# Fitting a minibinder to a helical face of a glycosyltransferase

The site on this alphaproteobacterial glycosyltransferase posed a problem of mixed chemistry. Its helices presented tryptophans and aliphatic side chains, which favor burial, close to arginines and aspartates, which need water or polar partners. A 65-residue minibinder had to accommodate both. All structures and binding outcomes here were computed, and none was measured in an assay.

Target sequence: MKRTLIIMIKEPRPGRVKTRLGRDIGVLPATWWFRHQSARLIRSLRDPRWQIVLAVAPDLAVRSKVWPADLPRWPQGQGDLGARMKRMLKSATGPVCLIGADIPGITRNHISRAFSALGNHDAVFGPAADGGYWLAGAKHPSRLPQDMFEDVRWSSEHALADTLNTLPGWRIALTDTLQDVDTATDLPRR

Starting binder: MRKKVNVSEAEIAEMRRDAREFLREQGVDESDDDAVIDRMVRVGIFLMELEASGLSVEDYEFYAN

Backbone model:
Amino acid sequence: MKRTLIIMIKEPRPGRVKTRLGRDIGVLPATWWFRHQSARLIRSLRDPRWQIVLAVAPDLAVRSKVWPADLPRWPQGQGDLGARMKRMLKSATGPVCLIGADIPGITRNHISRAFSALGNHDAVFGPAADGGYWLAGAKHPSRLPQDMFEDVRWSSEHALADTLNTLPGWRIALTDTLQDVDTATDLPRR
Amino acid sequence: MRKKVNVSEAEIAEMRRDAREFLREQGVDESDDDAVIDRMVRVGIFLMELEASGLSVEDYEFYAN
Repeated sequence: MKRTLIIMIKEPRPGRVKTRLGRDIGVLPATWWFRHQSARLIRSLRDPRWQIVLAVAPDLAVRSKVWPADLPRWPQGQGDLGARMKRMLKSATGPVCLIGADIPGITRNHISRAFSALGNHDAVFGPAADGGYWLAGAKHPSRLPQDMFEDVRWSSEHALADTLNTLPGWRIALTDTLQDVDTATDLPRR
Repeated sequence: MRKKVNVSEAEIAEMRRDAREFLREQGVDESDDDAVIDRMVRVGIFLMELEASGLSVEDYEFYAN
């Protein structure tokens, strides 16, 4: 069965991505940087051991020319983060891992280890130091519970623990921990 | 404290080309203005240094969001 790496990514439009960064450095530089860095991430994670799929927002971005034409694109659909992540995971037919598009420091080795953990586990998560996670994966995504991700306290230190509570009885692996980052303390002003 | 990074001339040139193309796609009149392009590249280098230091202005939107 083919391994799928899903990268959740918003179309890089001014005022639609990185709006907090845009307040600090300007809307066009923030949008450009998001596009530039996400393109580098996608390129660096290409590997014959898995198929990259872009999970795009808004749904019409499936037609955007900003991303490589050879990569499949899936619309994220409606709903909160949990609803969109669950829909994306369940769209894969084999082992799946899902990440965001602008998380610094994700390497092919990180992805390889996450997929390897699914050899002996039903799900895998990559913890972030702040109580969230940078990766979620499933061995058999069609078996994910209908209520996975329900009532998760997003944007909090409880996000990983709450998510694990939506998978009772599942064998869950934790893979590499990556450090989260916060608002910069020292930015160019103009 | 933010770590300084060394960015090669080739990487700077790529950033300049990509920034110029981006501005043209947005319909910006200054898309051929080297001073504007250089400012965007300096912002990009600043953000690379934040990343190397484990710092970011807007990072959490994707993890659990």

Each variant was compared with its parent, the best design up to that point.

## p.Glu51Gln and p.Leu55Arg

Binder Glu51, in the second helix, lay against target Pro104, while loop residue Leu55 had no steady partner. Changing them to glutamine and arginine gave a predicted improvement in binding, and this variant became the parent.

The binder shifted, Gln51 added target Trp33 to its contacts, and Arg55 formed a salt bridge with target Asp186. A neutral amide may have suited the nonpolar surroundings better than a carboxylate, but the mutations' contributions could not be separated.

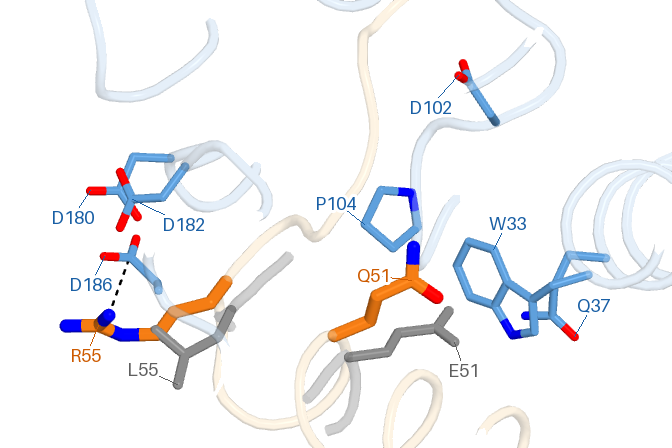
The p.Glu51Gln and p.Leu55Arg sites, with old side chains gray, new ones orange and target residues, including Trp33, Pro104 and Asp186, blue. Dashes in these pictures mark polar contacts in a single prediction; only those that persist from model to model count as bonds in the text.

## p.Asp18Ala

Alanine replaced binder Asp18, a first-helix residue that hydrogen-bonded to target Trp32 and His36 and paired with target Arg35. The modelled variant seemed to bind far less strongly than the parent and was dropped.

Ala18 only grazed Trp32. A methyl group can neither accept hydrogen bonds nor balance an arginine, which probably explained the loss.

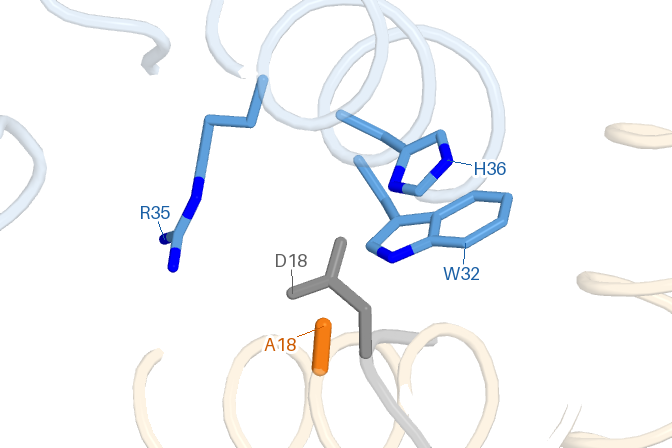
The p.Asp18Ala site with target Trp32, Arg35 and His36.

## p.Glu58Asp

Binder Glu58, in the loop after the second helix, rested on target Lys18. With aspartate there, predicted affinity improved, and the mutation was kept.

Asp58 had no steady partner in this model, although binder Glu61 now met target Asp102. These contacts did not explain the gain.

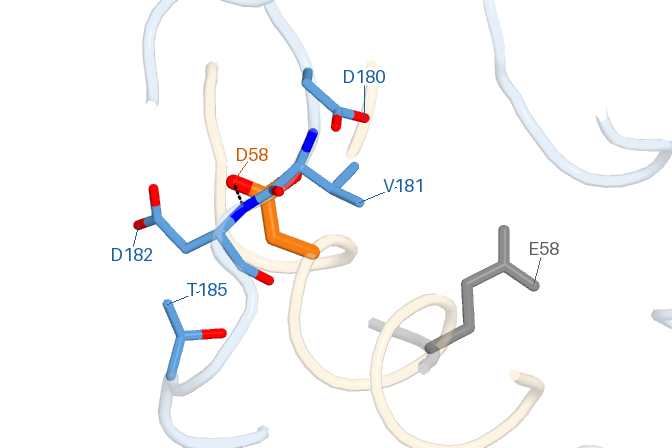
The p.Glu58Asp site with target Asp180, Val181, Asp182 and Thr185, the old binder superposed on the new pose.

## p.Phe62Lys

Binder loop residue Phe62, which had no stable target contact in this parent, became lysine. Computed binding was stronger than the parent's, so Lys62 was carried forward.

The pose moved, but the lysine found no partner either. Exchanging an unengaged aromatic ring for a water-loving side chain may have helped indirectly.

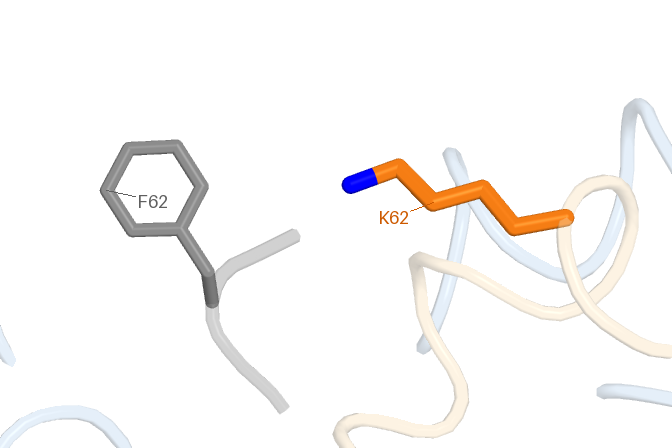
The p.Phe62Lys site, the old binder superposed on the new pose, with no target residue near enough to draw.

## p.Ala19Leu

Next came leucine in place of binder Ala19, which sat against target Trp32 from the first helix. Predicted affinity was neither appreciably raised nor lowered, and alanine stayed.

Leu19 touched the same tryptophan. Binder Glu14 gained target His36 and Arg43, while binder Leu23 and Met40 lost target Leu28 and Trp32, respectively. The extra bulk apparently traded some contacts for others.

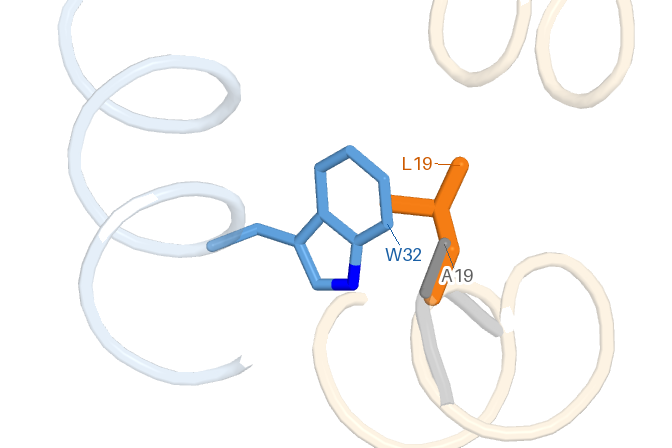
The p.Ala19Leu site with target Trp32.

## p.Val57Met

Binder Val57 reached from its loop to target Leu21 and Trp33. Substituting methionine brought a large predicted loss of binding, and the variant was set aside.

Met57 kept both partners, but the pose shifted, separating binder Leu23 from target Leu28 and binder Val43 from target Ile25. A new salt bridge from binder Glu14 to target Arg43 did not compensate. The longer side chain may have displaced packing that compact valine allowed.

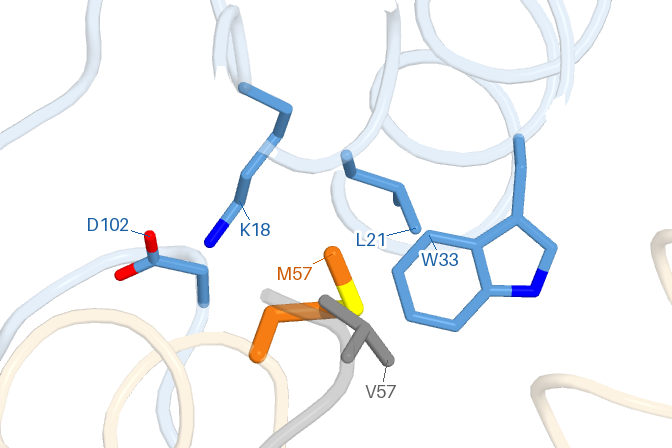
The p.Val57Met site with target Lys18, Leu21, Trp33 and Asp102, the old binder superposed on the new pose.

## p.Arg2Trp, p.Val43Ile and p.Arg55Tyr

Of these binder residues, only second-helix Val43 held a steady contact, with target Ile25; Arg2 and, by now, Arg55 lay unpartnered in loops. The triple variant was predicted to bind more strongly and became the parent.

Ile43 stayed on Ile25, while Trp2 and Tyr55 remained unengaged. Elsewhere, binder Arg39 hydrogen-bonded to the backbone of target Ile25, Val57 reached target Lys18, and Tyr60 met target Leu21. Isoleucine's extra carbon plausibly improved the fit, but no variant isolated it.

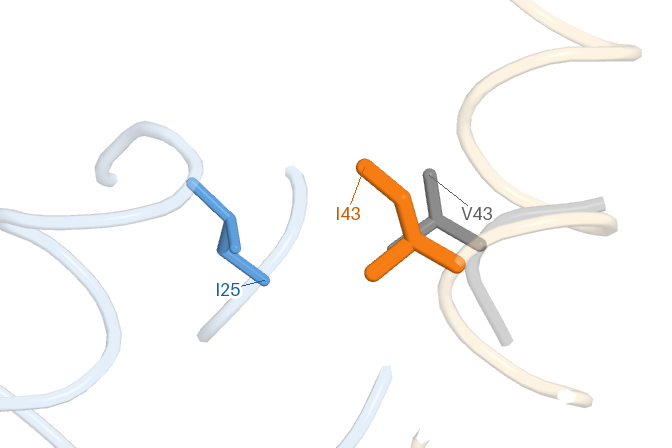
The p.Val43Ile site with target Ile25.

## p.Glu25Gln

Binder Glu25, in the first helix, formed a salt bridge with target Arg35. For the glutamine variant, computed affinity held steady, and the parent was retained.

Gln25 hydrogen-bonded to Arg35, which gained a salt bridge with binder Asp18. The arginine thus still had a counter-charge, perhaps making the one at position 25 dispensable.

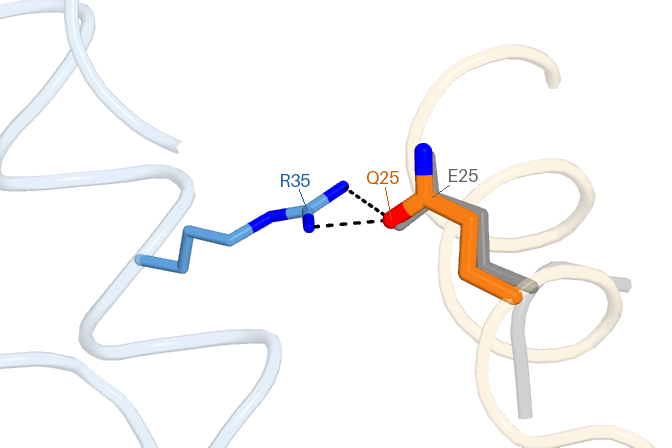
The p.Glu25Gln site with target Arg35.

## p.Glu11Leu, p.Leu47Phe and p.Gln51Asp

Binder Glu11, in the first helix, paired with target Arg40. In the second, Leu47 lay on target Leu21 and Trp33, and Gln51 on Trp33 and target Pro104. With all three replaced, modelled binding was far weaker, and none was kept.

Leu11 lost its partner, Phe47 added target Ile25, and Asp51 retained only Pro104. The binder moved, gaining some contacts and losing others. The broken salt bridge, bulkier ring or restored negative charge at position 51 could each have contributed.

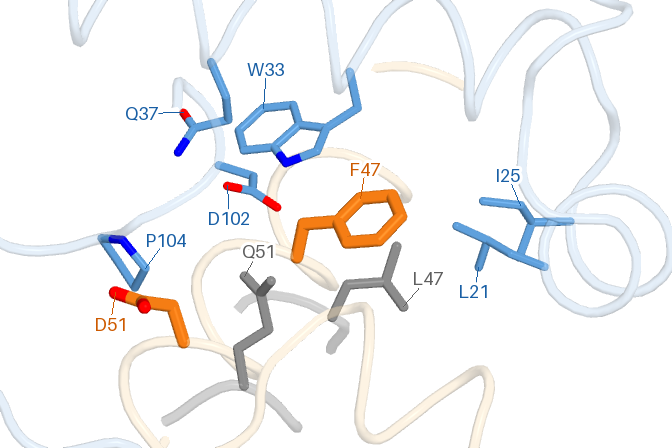
The p.Leu47Phe and p.Gln51Asp sites with target residues including Leu21, Ile25, Trp33 and Pro104.

## p.Phe22Ile, p.Asp58Tyr and p.Tyr60Pro

Binder Phe22, in the first helix, nestled among target Leu28, Thr31, Trp32 and Arg35. In the loop, Asp58 now touched target Arg20, and Tyr60 covered target Leu21, Asp24 and Ile25. Together, the substitutions lowered predicted affinity sharply and were discarded.

Ile22 missed Leu28, Tyr58 moved to target Lys18 and Asp102, and Pro60 only brushed the surface. In the shifted pose, binder Asp18 and Arg39 lost hydrogen bonds to target Trp32 and Ile25, respectively. Removing the aromatic rings at 22 and 60 probably cost packing, although no single mutation could be blamed.

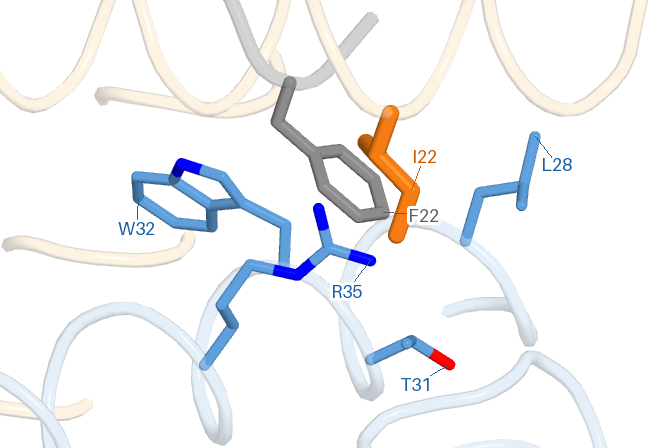
The p.Phe22Ile site with target Leu28, Thr31, Trp32 and Arg35.

## p.Leu47Arg

Here binder Leu47, lying on target Leu21 and Trp33, alone became arginine. The predicted result was a large loss of binding, so leucine remained.

The variant could not be placed on the target with confidence, leaving its contacts unknown. Forcing a charged group into a nonpolar patch was the likely cost.

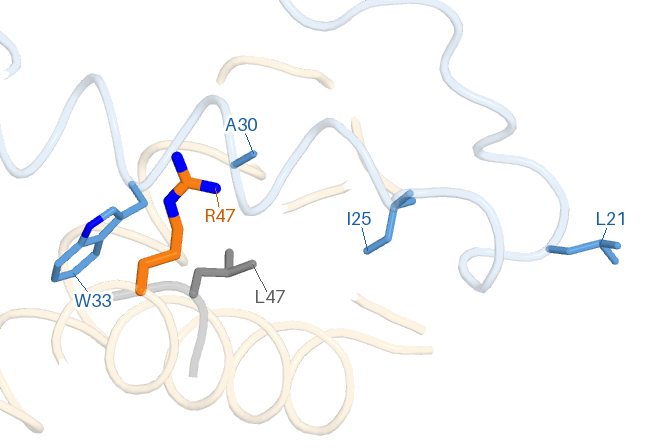
The p.Leu47Arg site with target Leu21, Ile25, Ala30 and Trp33.

## p.Val28Ala

Binder Val28, in the loop between the helices, only skimmed target Leu28. The alanine variant seemed, in the model, to bind about as strongly as the parent and was not adopted.

Ala28 was equally peripheral, which probably explained the tolerance. The hydrogen bond from binder Arg39 to target Ile25 also disappeared, without evident cost.

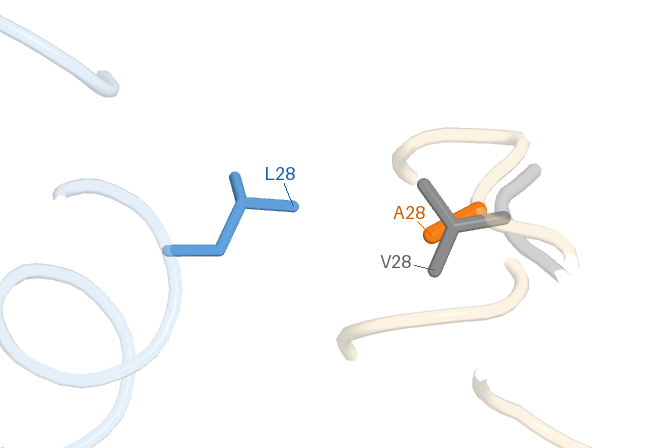
The binder's p.Val28Ala site with target Leu28.

## p.Phe22Trp and p.Arg39Trp

Tryptophan replaced both binder Phe22, set among target Leu28, Thr31, Trp32 and Arg35, and second-helix Arg39, bonded to the backbone of target Ile25. Predicted affinity declined steeply, and the parent stood.

Trp22 lost Thr31, Trp39 settled on target Pro29, and the pose shifted, breaking the hydrogen bond between binder Asp18 and target Trp32. Since the Arg39 bond had just proved dispensable, crowding by either new ring seemed the likelier cause.

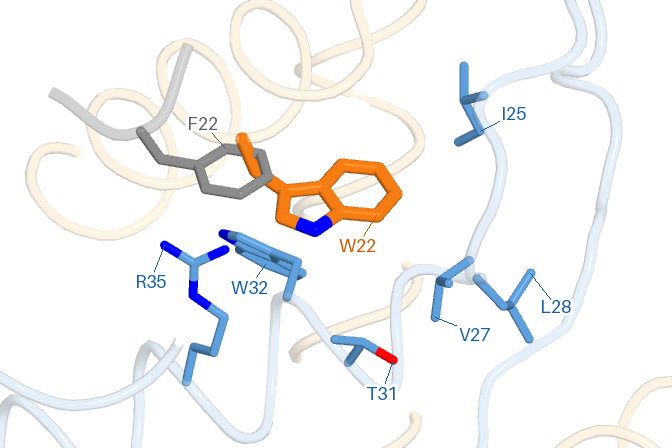
The p.Phe22Trp site with target residues including Leu28, Thr31, Trp32 and Arg35.

## p.Ala19Leu and p.Asp58Glu

This variant enlarged binder Ala19, beside target Trp32, and Asp58, beside target Arg20. Its computed binding was weaker than the parent's, and it was dropped.

Leu19 stayed on Trp32. Glu58 kept Arg20, paired with target Lys18 and hydrogen-bonded to the backbone of target Leu21. However, binder Asp18 lost packing against target His36, Leu23 left target Leu28, and Arg39 lost its bond to target Ile25. Earlier parents had tolerated Leu19 and preferred Asp58, which pointed tentatively to the glutamate, despite its added contacts.

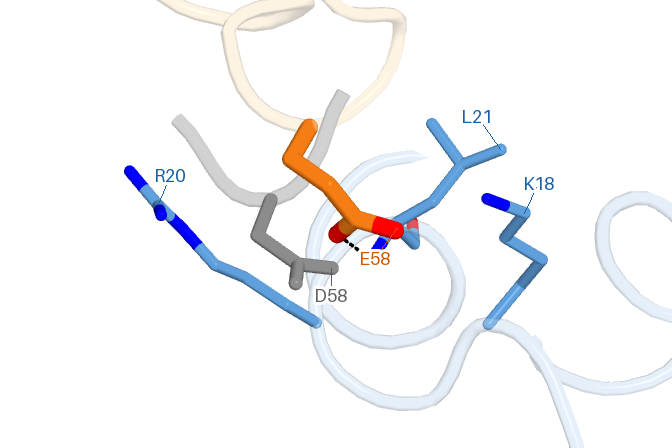
The p.Asp58Glu site with target Lys18, Arg20 and Leu21.

## p.Gln26Leu

Binder Gln26, late in the first helix, rested on target Leu28. Leucine neither raised nor lowered predicted affinity appreciably, and glutamine was retained.

Leu26 touched target Pro14 instead, and the salt bridge from binder Glu11 to target Arg40 lapsed. Swapping one nonpolar partner for another apparently offered no net benefit.

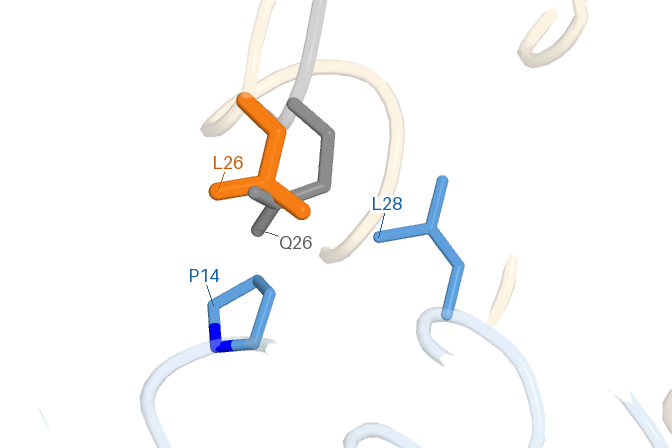
The p.Gln26Leu site with target Pro14 and Leu28.

## The resulting design

The best design overall carried p.Arg2Trp, p.Val43Ile, p.Glu51Gln, p.Leu55Tyr, p.Glu58Asp and p.Phe62Lys relative to the start. It was predicted to bind far better than the starting binder, with a confidently modelled interface.

Final binder: MWKKVNVSEAEIAEMRRDAREFLREQGVDESDDDAVIDRMVRIGIFLMELQASGYSVDDYEKYAN

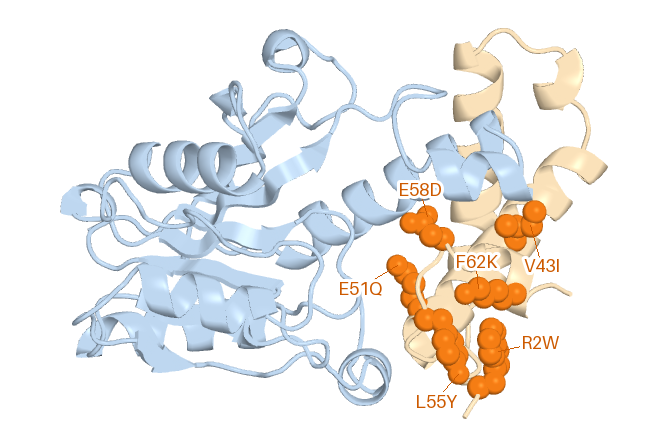
The final complex, with the target pale blue, the binder pale orange and side chains that differ from the start as orange spheres.

## What this target wants from a binder

The predictions favored a carboxylate at binder position 18, facing target Trp32, Arg35 and His36, and nonpolar side chains of moderate size: Leu47 against target Leu21 and Trp33, and compact Val57 nearby. Binder Phe22, Met40, Ile43 and Tyr60 extended the packing across target Ile25, Leu28, Pro29 and Trp32, although none was tested alone.

The best model had neutral Gln51 beside target Trp33 and Pro104, the shorter acid at position 58 and lysine at unengaged position 62. Binder Glu11, Glu14 and Glu25 met the target's arginines, but a polar amide sufficed at 25, and positions 19, 26 and 28 tolerated the substitutions tried singly.

The predictions argued against removing Asp18, putting a positive charge at 47 or lengthening 57, and more tentatively against resizing Phe22. Added bulk or an extra salt bridge did not reliably improve predicted binding, particularly when existing packing was lost.